Our target was NapD, a chaperone from Betaproteobacteria, and our binder was a nanobody. The site in question spanned several strands of the target, neighbouring helices and loops, and a stretch near its C-terminus.

Here is the target sequence: MKIVSLVLKYLPEHTRDVQLGVEAVPGASVAHDQGDGRMLVLIEDGEGYAVSDSIIQVHHVPHVMSVTLAYEYCDDALEPEEA

And here is the starting nanobody: QVQLQESGGGLVQPGGSLRLSCAASGFTISYNVMYWVRQAPEKGLEWVSTIFGRRGRTYYADSVKGRFTVSRDNAKNTLYLQMNSLKPEDAAQYYCAKGVFEDGRIRAAYRGQGTQVTVSS

Residues are numbered sequentially along each chain, not by an antibody scheme. Every structure and binding outcome here was computed, and nothing was measured. Each variant was made from the running best, initially the starting nanobody, which could not be placed reliably on the target.

The first variant, Y35R, was predicted to bind more weakly than the start. It exchanged an aromatic ring in CDR1 for a long, positive side chain, but neither design had a trustworthy pose, so contacts could not explain the result.

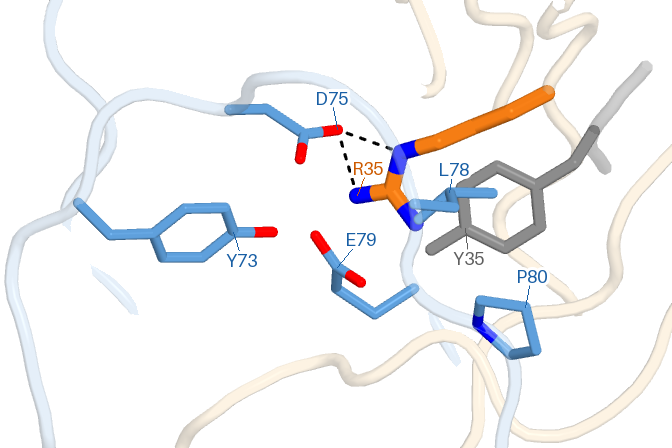
Y35R near target Leu78, Glu79 and Pro80, with the old side chain in gray, the new in orange and target residues in blue. In every panel, a dashed line is a polar contact in that particular model; the text counts only contacts that most of the models share.

With G53M+R54N, computed binding went down. The pair added bulk at a CDR2 glycine and removed the positive charge next door, and the binder's placement remained uncertain.

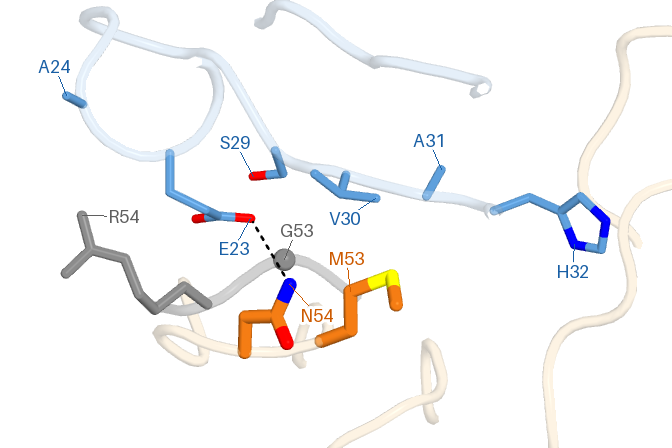
G53M+R54N, shown with target Glu23, Ser29, Val30 and Ala31.

G53Y+Y59K underperformed in silico. CDR2 gained a ring at the same glycine and traded another ring for lysine, again with no dependable interface to interpret.

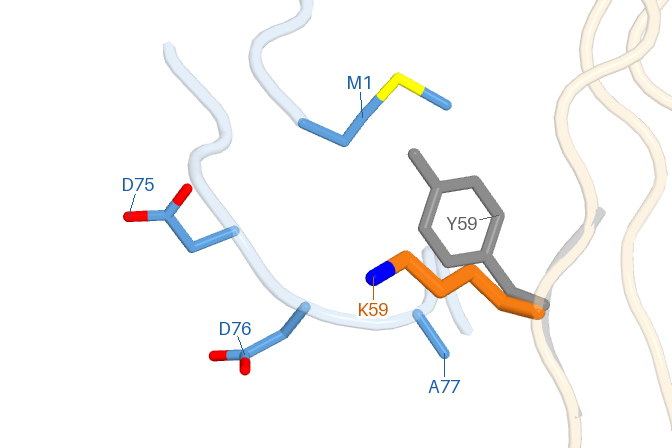
Y59K near target Met1, Asp75 and Asp76, with the old binder laid onto the new pose.

R57N+G104N was predicted to bind worse. Small, polar amides replaced a charge in CDR2 and a flexible glycine in CDR3, and the pose stayed unresolved.

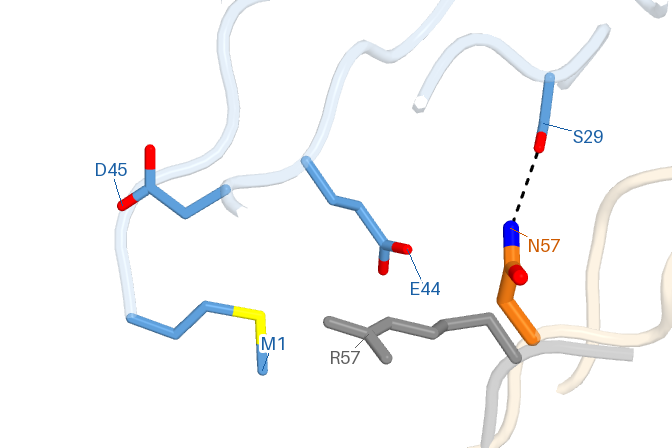
R57N, shown with target Met1, Ser29, Glu44 and Asp45.

For Y31W+F52N, the modelled interaction got weaker. An aromatic side chain grew in CDR1 while another disappeared from CDR2. No reliable pose emerged, and the two effects could not be separated.

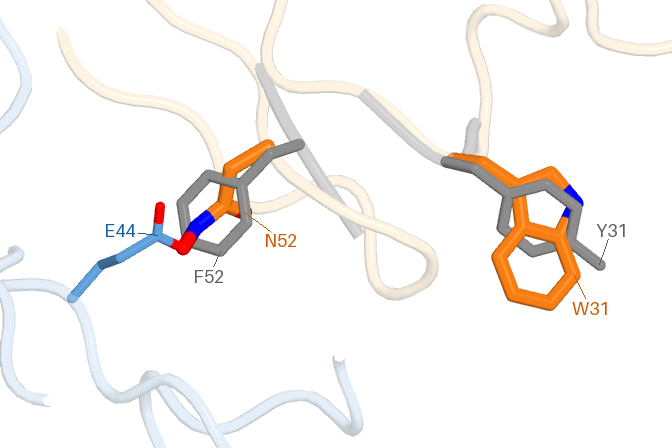
Y31W+F52N and target Glu44, with the old binder laid onto the new pose.

Y59R was predicted to bind more weakly. Arginine apparently served this CDR2 position less well than tyrosine, though there were no credible contacts to say why. The starting nanobody remained the running best.

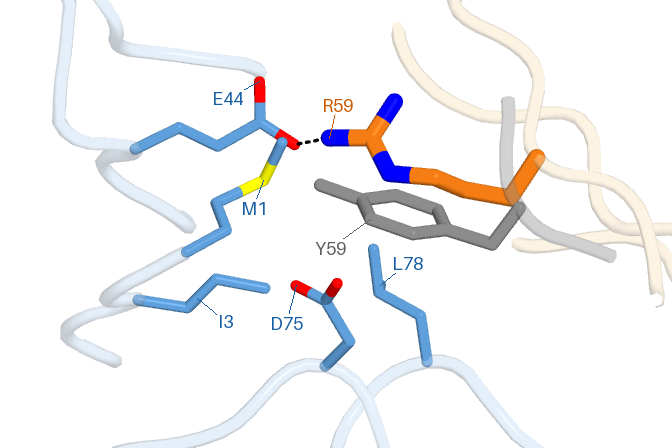
Y59R, shown with target Met1, Glu44 and Leu78.

Y31W+F101L outperformed the start in silico and became the running best. Where there had been no reliable pose, there was now an interface to read. In CDR1, Trp31 hydrogen-bonded to target Gln19 and lay against Gln19, Glu23 and Val30, while its backbone paired with that of target His32 and Asp33. In CDR3, Leu101, replacing a phenylalanine, nestled against target His32, Arg38 and Leu40. Tryptophan offers both a broad face and a hydrogen-bond donor, which plausibly suited its partly polar patch, but this variant alone could not divide the credit.

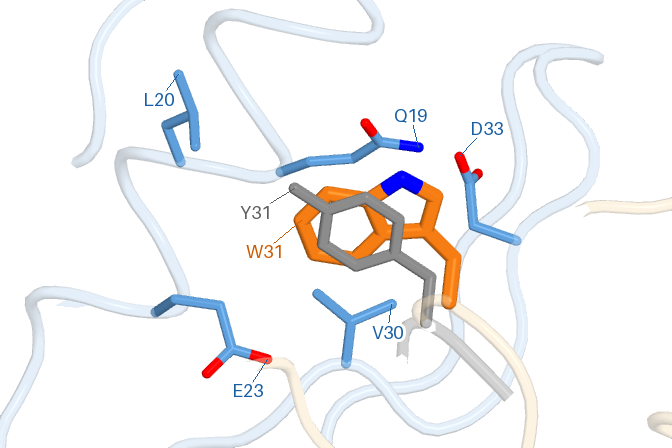
Y31W, shown with target Gln19, Leu20, Glu23, Val30 and Asp33.

With V33L+V100I, computed binding went up, and both edits were carried forward. Like the valine before it, Leu33 in CDR1 rested on target Ala31 and bonded to it backbone to backbone. In CDR3, Ile100 only grazed target His32, as Val100 had. Slightly larger hydrophobic side chains may have supported the loops better, but the unchanged contacts did not explain the gain.

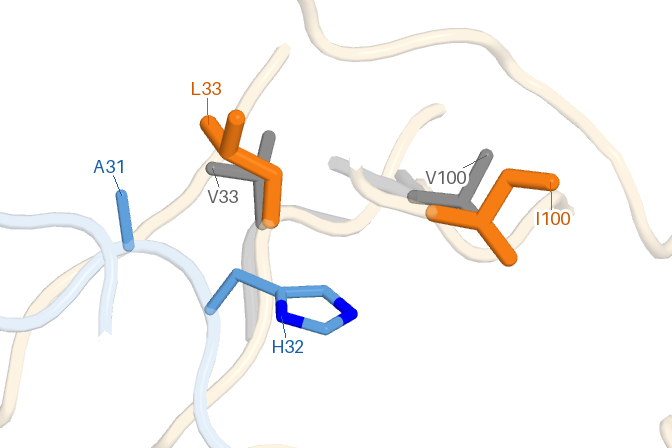
V33L+V100I, shown with target Ala31 and His32.

Y59N+G104Y was predicted to bind far worse than the running best. The binder's Tyr59 had lain against target Met1, Glu44 and Leu78 and hydrogen-bonded to Glu44; the shorter asparagine reached only Leu78. In CDR3, Gly104 had brushed target Ala70, Tyr71 and Tyr73, whereas Tyr104 pressed against Val7, Thr68 and Ala70. Binder Arg105 also gained contact with target Glu81. Perhaps losing Tyr59 outweighed those additions, or perhaps the loop needed its glycine.

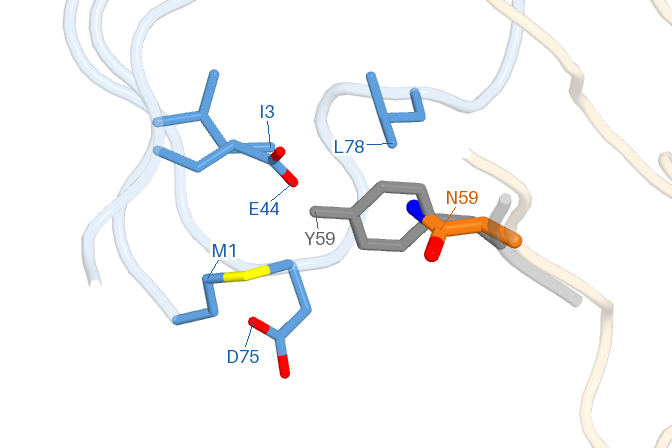
Y59N, shown with target Met1, Glu44 and Leu78.

L33M+G53T made the modelled interaction much weaker. Binder Met33 kept leucine's contacts with target Ala31 and also reached Leu42. In CDR2, however, Gly53 had formed a backbone hydrogen bond with target Val30, and threonine held no lasting contact. Backbone bonds from binder Trp31 to target His32 and from binder Arg54 to target Glu23 vanished too, despite some added packing nearby. A branched side chain at position 53 may have disturbed the close approach of the backbones, although that edit was not tested alone.

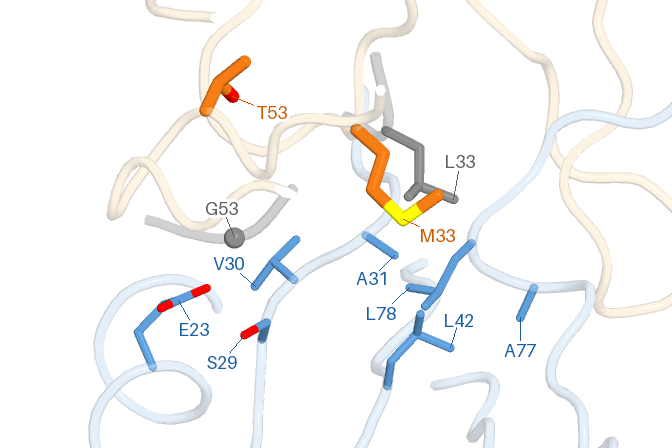
L33M+G53T, shown with target Glu23, Val30, Ala31 and Leu42.

After Y35V, computed binding went down sharply. The binder's Tyr35 had leaned on target Pro80, which valine could scarcely reach. CDR3 contacts shifted as well: Arg105 and Ile106 engaged the target around Pro80 and Glu81, while Ile106 left target His32 and Ala108 left Pro80. Valine was probably too short to support this C-terminal stretch.

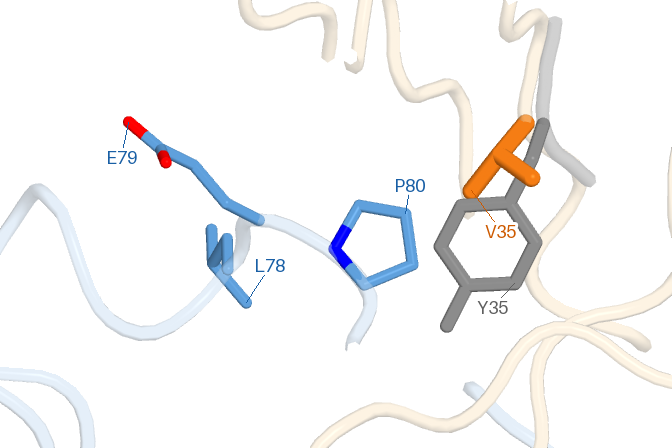
Y35V, shown with target Leu78, Glu79 and Pro80.

W31Y underperformed in silico. Restoring the original tyrosine preserved the backbone bonds to target His32 and Asp33 and the packing against Gln19 and Val30. It gave up the hydrogen bond to Gln19 and the contact with Glu23, and binder Gly53 lost its bond to target Val30. Here the value of tryptophan was isolated, and the likely explanation was its larger ring and well-placed donor.

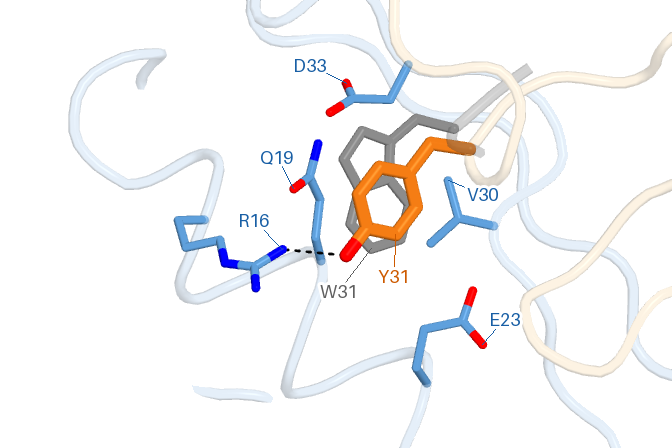
W31Y, shown with target Gln19, Glu23, Val30 and Asp33.

W31Y+R55K was predicted to bind more weakly. The same losses appeared at binder positions 31 and 53. In addition, Arg55 in CDR2 had formed a salt bridge with target Glu23 and a hydrogen bond to its backbone, whereas lysine made only glancing contact. Keeping the charge did not keep the interaction, but the tyrosine edit alone could have accounted for a decline.

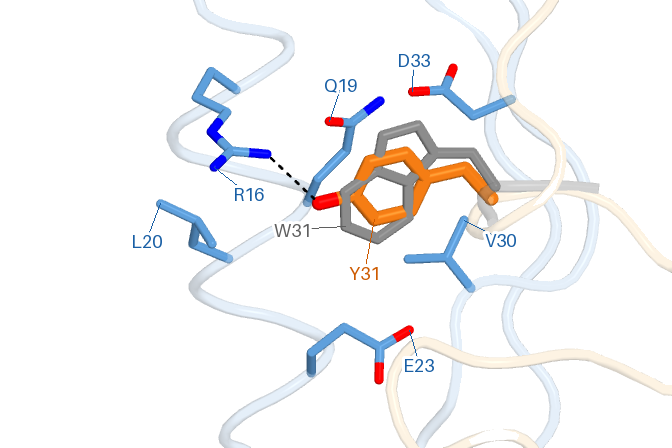
W31Y, shown with target Gln19, Leu20, Glu23 and Val30.

W31S+I100Y underperformed by a wide margin in silico, and the binder could no longer be placed with confidence. Serine removed the ring that had covered target Gln19, Glu23 and Val30, while tyrosine added bulk where binder Ile100 had just skimmed target His32. Losing the tryptophan was a plausible cause, though the CDR3 edit may have contributed.

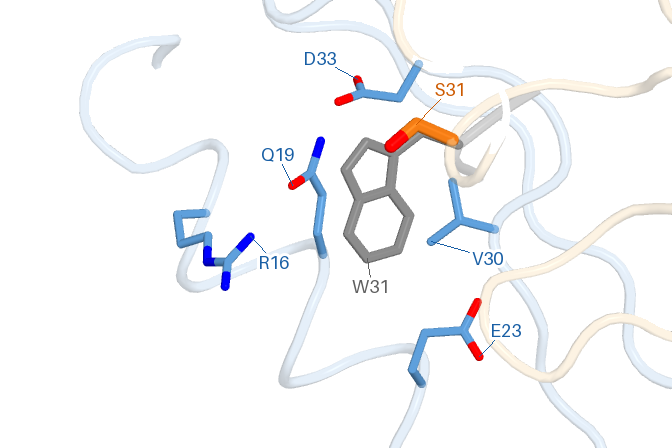
W31S near target Gln19, Glu23 and Val30, with the variant laid onto the earlier design's pose.

Y35R, now made on the running best, was predicted to bind far more tightly and was carried forward. Binder Arg35 kept tyrosine's contact with target Pro80 and added hydrogen bonds to the backbone of Asp76, Ala77 and Leu78. Arginine's long reach and fan of donors seemed well matched to the carbonyl oxygens of this short helical stretch. Elsewhere, binder Phe52 met target Glu44, and binder Lys98 and Gly104 bonded to target Gln34 and Ser5, respectively, while binder Ala108 left Pro80.

Recall that this same edit had lowered computed binding in the starting nanobody. Presumably arginine could help only once the rest of the interface held it opposite its partners.

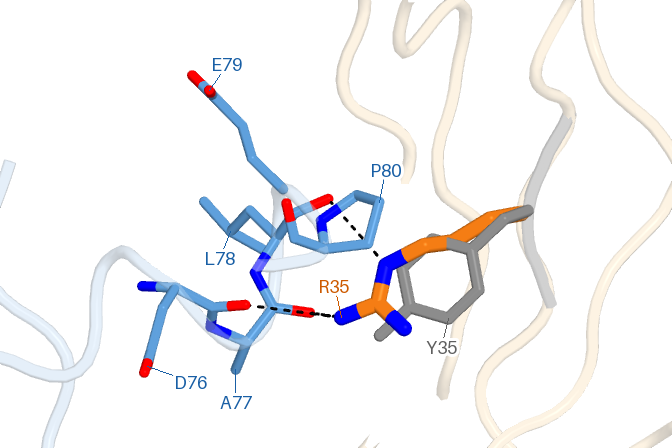
Y35R, shown with target Asp76, Ala77, Leu78 and Pro80.

With Y59E+G104R, the modelled interaction got far weaker, and the pose became unreliable. Glutamate put a negative charge where binder Tyr59 had bonded to the negative Glu44 of the target. Arginine put a large side chain where the backbone of binder Gly104 had approached target Ser5. Repulsion, crowding or both could have been responsible.

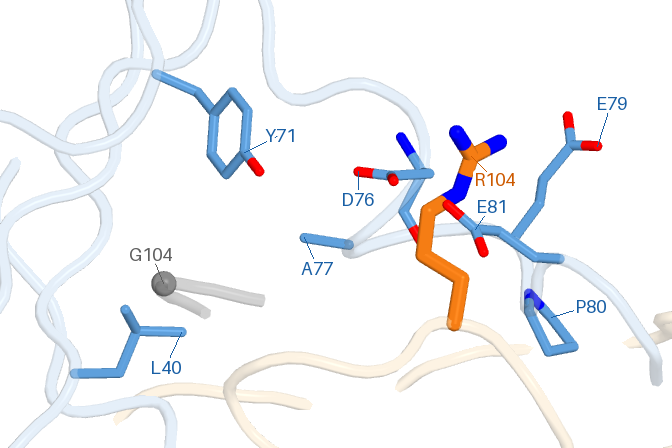
G104R near target Leu40, Tyr71, Asp76 and Glu81, with the variant laid onto the earlier design's pose.

L33A+R35Y was predicted to bind worse. Binder Ala33 retained the backbone bond to target Ala31 but lost leucine's packing there. Binder Tyr35 lay against target Glu79 and Pro80, without arginine's bonds to Asp76, Ala77 and Leu78. Among other shifts, CDR3 gained backbone bonds to target Glu81, while binder Phe52 and Arg57 lost packing against target Glu44. The decline fitted the importance of Arg35, but left the effect of alanine unclear.

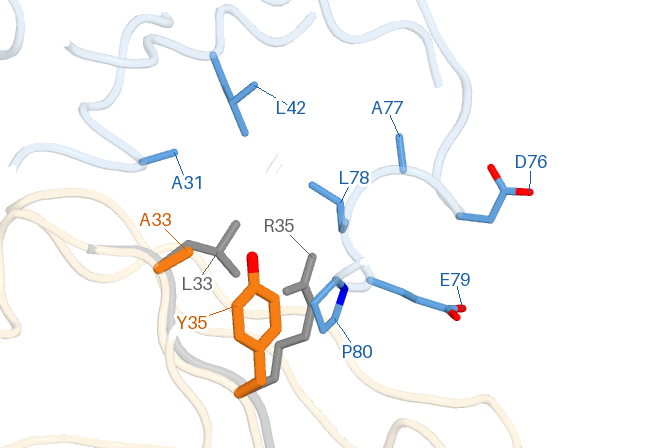
L33A+R35Y, shown with target Ala31, Asp76, Ala77, Leu78 and Pro80.

W31N sent computed binding steeply down. Asparagine made backbone bonds to target His32 and Asp33, but lost tryptophan's hydrogen bond to Gln19 and all its packing against Gln19, Leu20, Glu23 and Val30. Binder Asn32, Arg55 and Gly104 lost hydrogen bonds as well. Polarity alone apparently could not stand in for the broad ring.

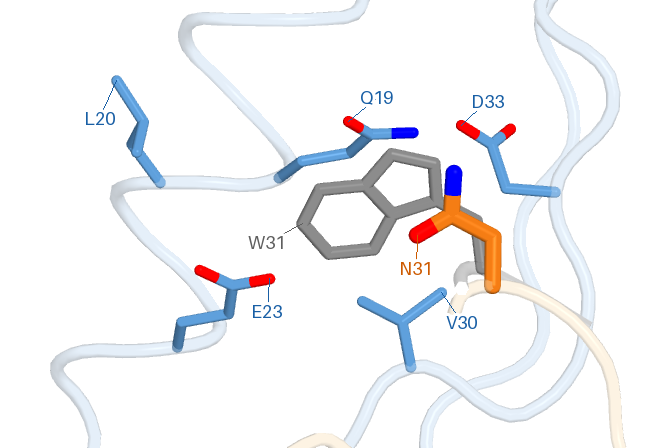
W31N, shown with target Gln19, Leu20, Glu23, Val30 and Asp33.

K98H left computed binding essentially unchanged, so the running best kept its lysine. At this CDR3 position, histidine hydrogen-bonded to target Gln34 just as lysine had, suggesting that either polar side chain could serve. The bond from binder Gly104 to target Ser5 disappeared at no evident cost.

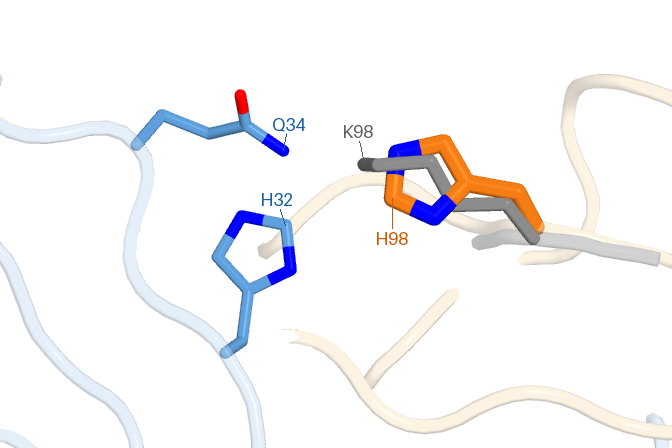
K98H, shown with target His32 and Gln34.

The best design overall therefore carried Y31W+V33L+Y35R+V100I+F101L. It had a confidently modelled interface and was predicted to bind far more tightly than the start.

Here is its sequence: QVQLQESGGGLVQPGGSLRLSCAASGFTISWNLMRWVRQAPEKGLEWVSTIFGRRGRTYYADSVKGRFTVSRDNAKNTLYLQMNSLKPEDAAQYYCAKGILEDGRIRAAYRGQGTQVTVSS

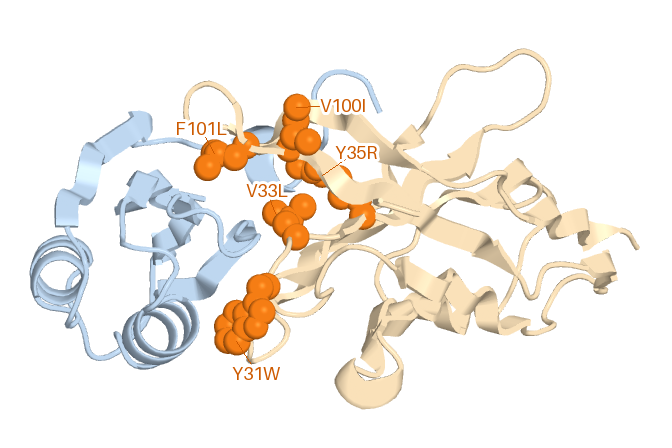
The whole final complex, with the target in pale blue, the binder in pale orange and the side chains that differ from the start as orange spheres.

So what did this target want from a binder? The predictions most clearly favored two CDR1 residues. One was tryptophan at position 31, covering target Gln19, Leu20, Glu23 and Val30 while hydrogen-bonding to Gln19. The other, once the pose was established, was arginine at position 35, reaching the target backbone from Asp76 to Leu78. Between those patches, binder Leu33 and Gly53 paired with the backbone of target Ala31 and Val30. Aliphatic side chains at binder positions 33, 100 and 101 were favored too, though only as parts of paired edits.

Around that core, the model placed binder Trp47, Phe52 and Tyr59 against target Leu78, and binder Leu101 and Ile106 against target His32 and Leu40. Binder Arg57, Arg105 and Arg107 met the acidic side chains of target Glu44, Asp76 and Glu81, although their individual worth was not isolated. Binder position 98 accepted either lysine or histidine opposite target Gln34.

The predictions argued against smaller side chains at binder position 31 and a short hydrophobic one at 35. They also disfavored every variant that replaced binder Tyr59, Gly53 or Gly104, mostly in paired edits. Overall, they favored a broad ring and a long hydrogen-bond donor as anchors, with glycine left in place where the binder's backbone came close to the target.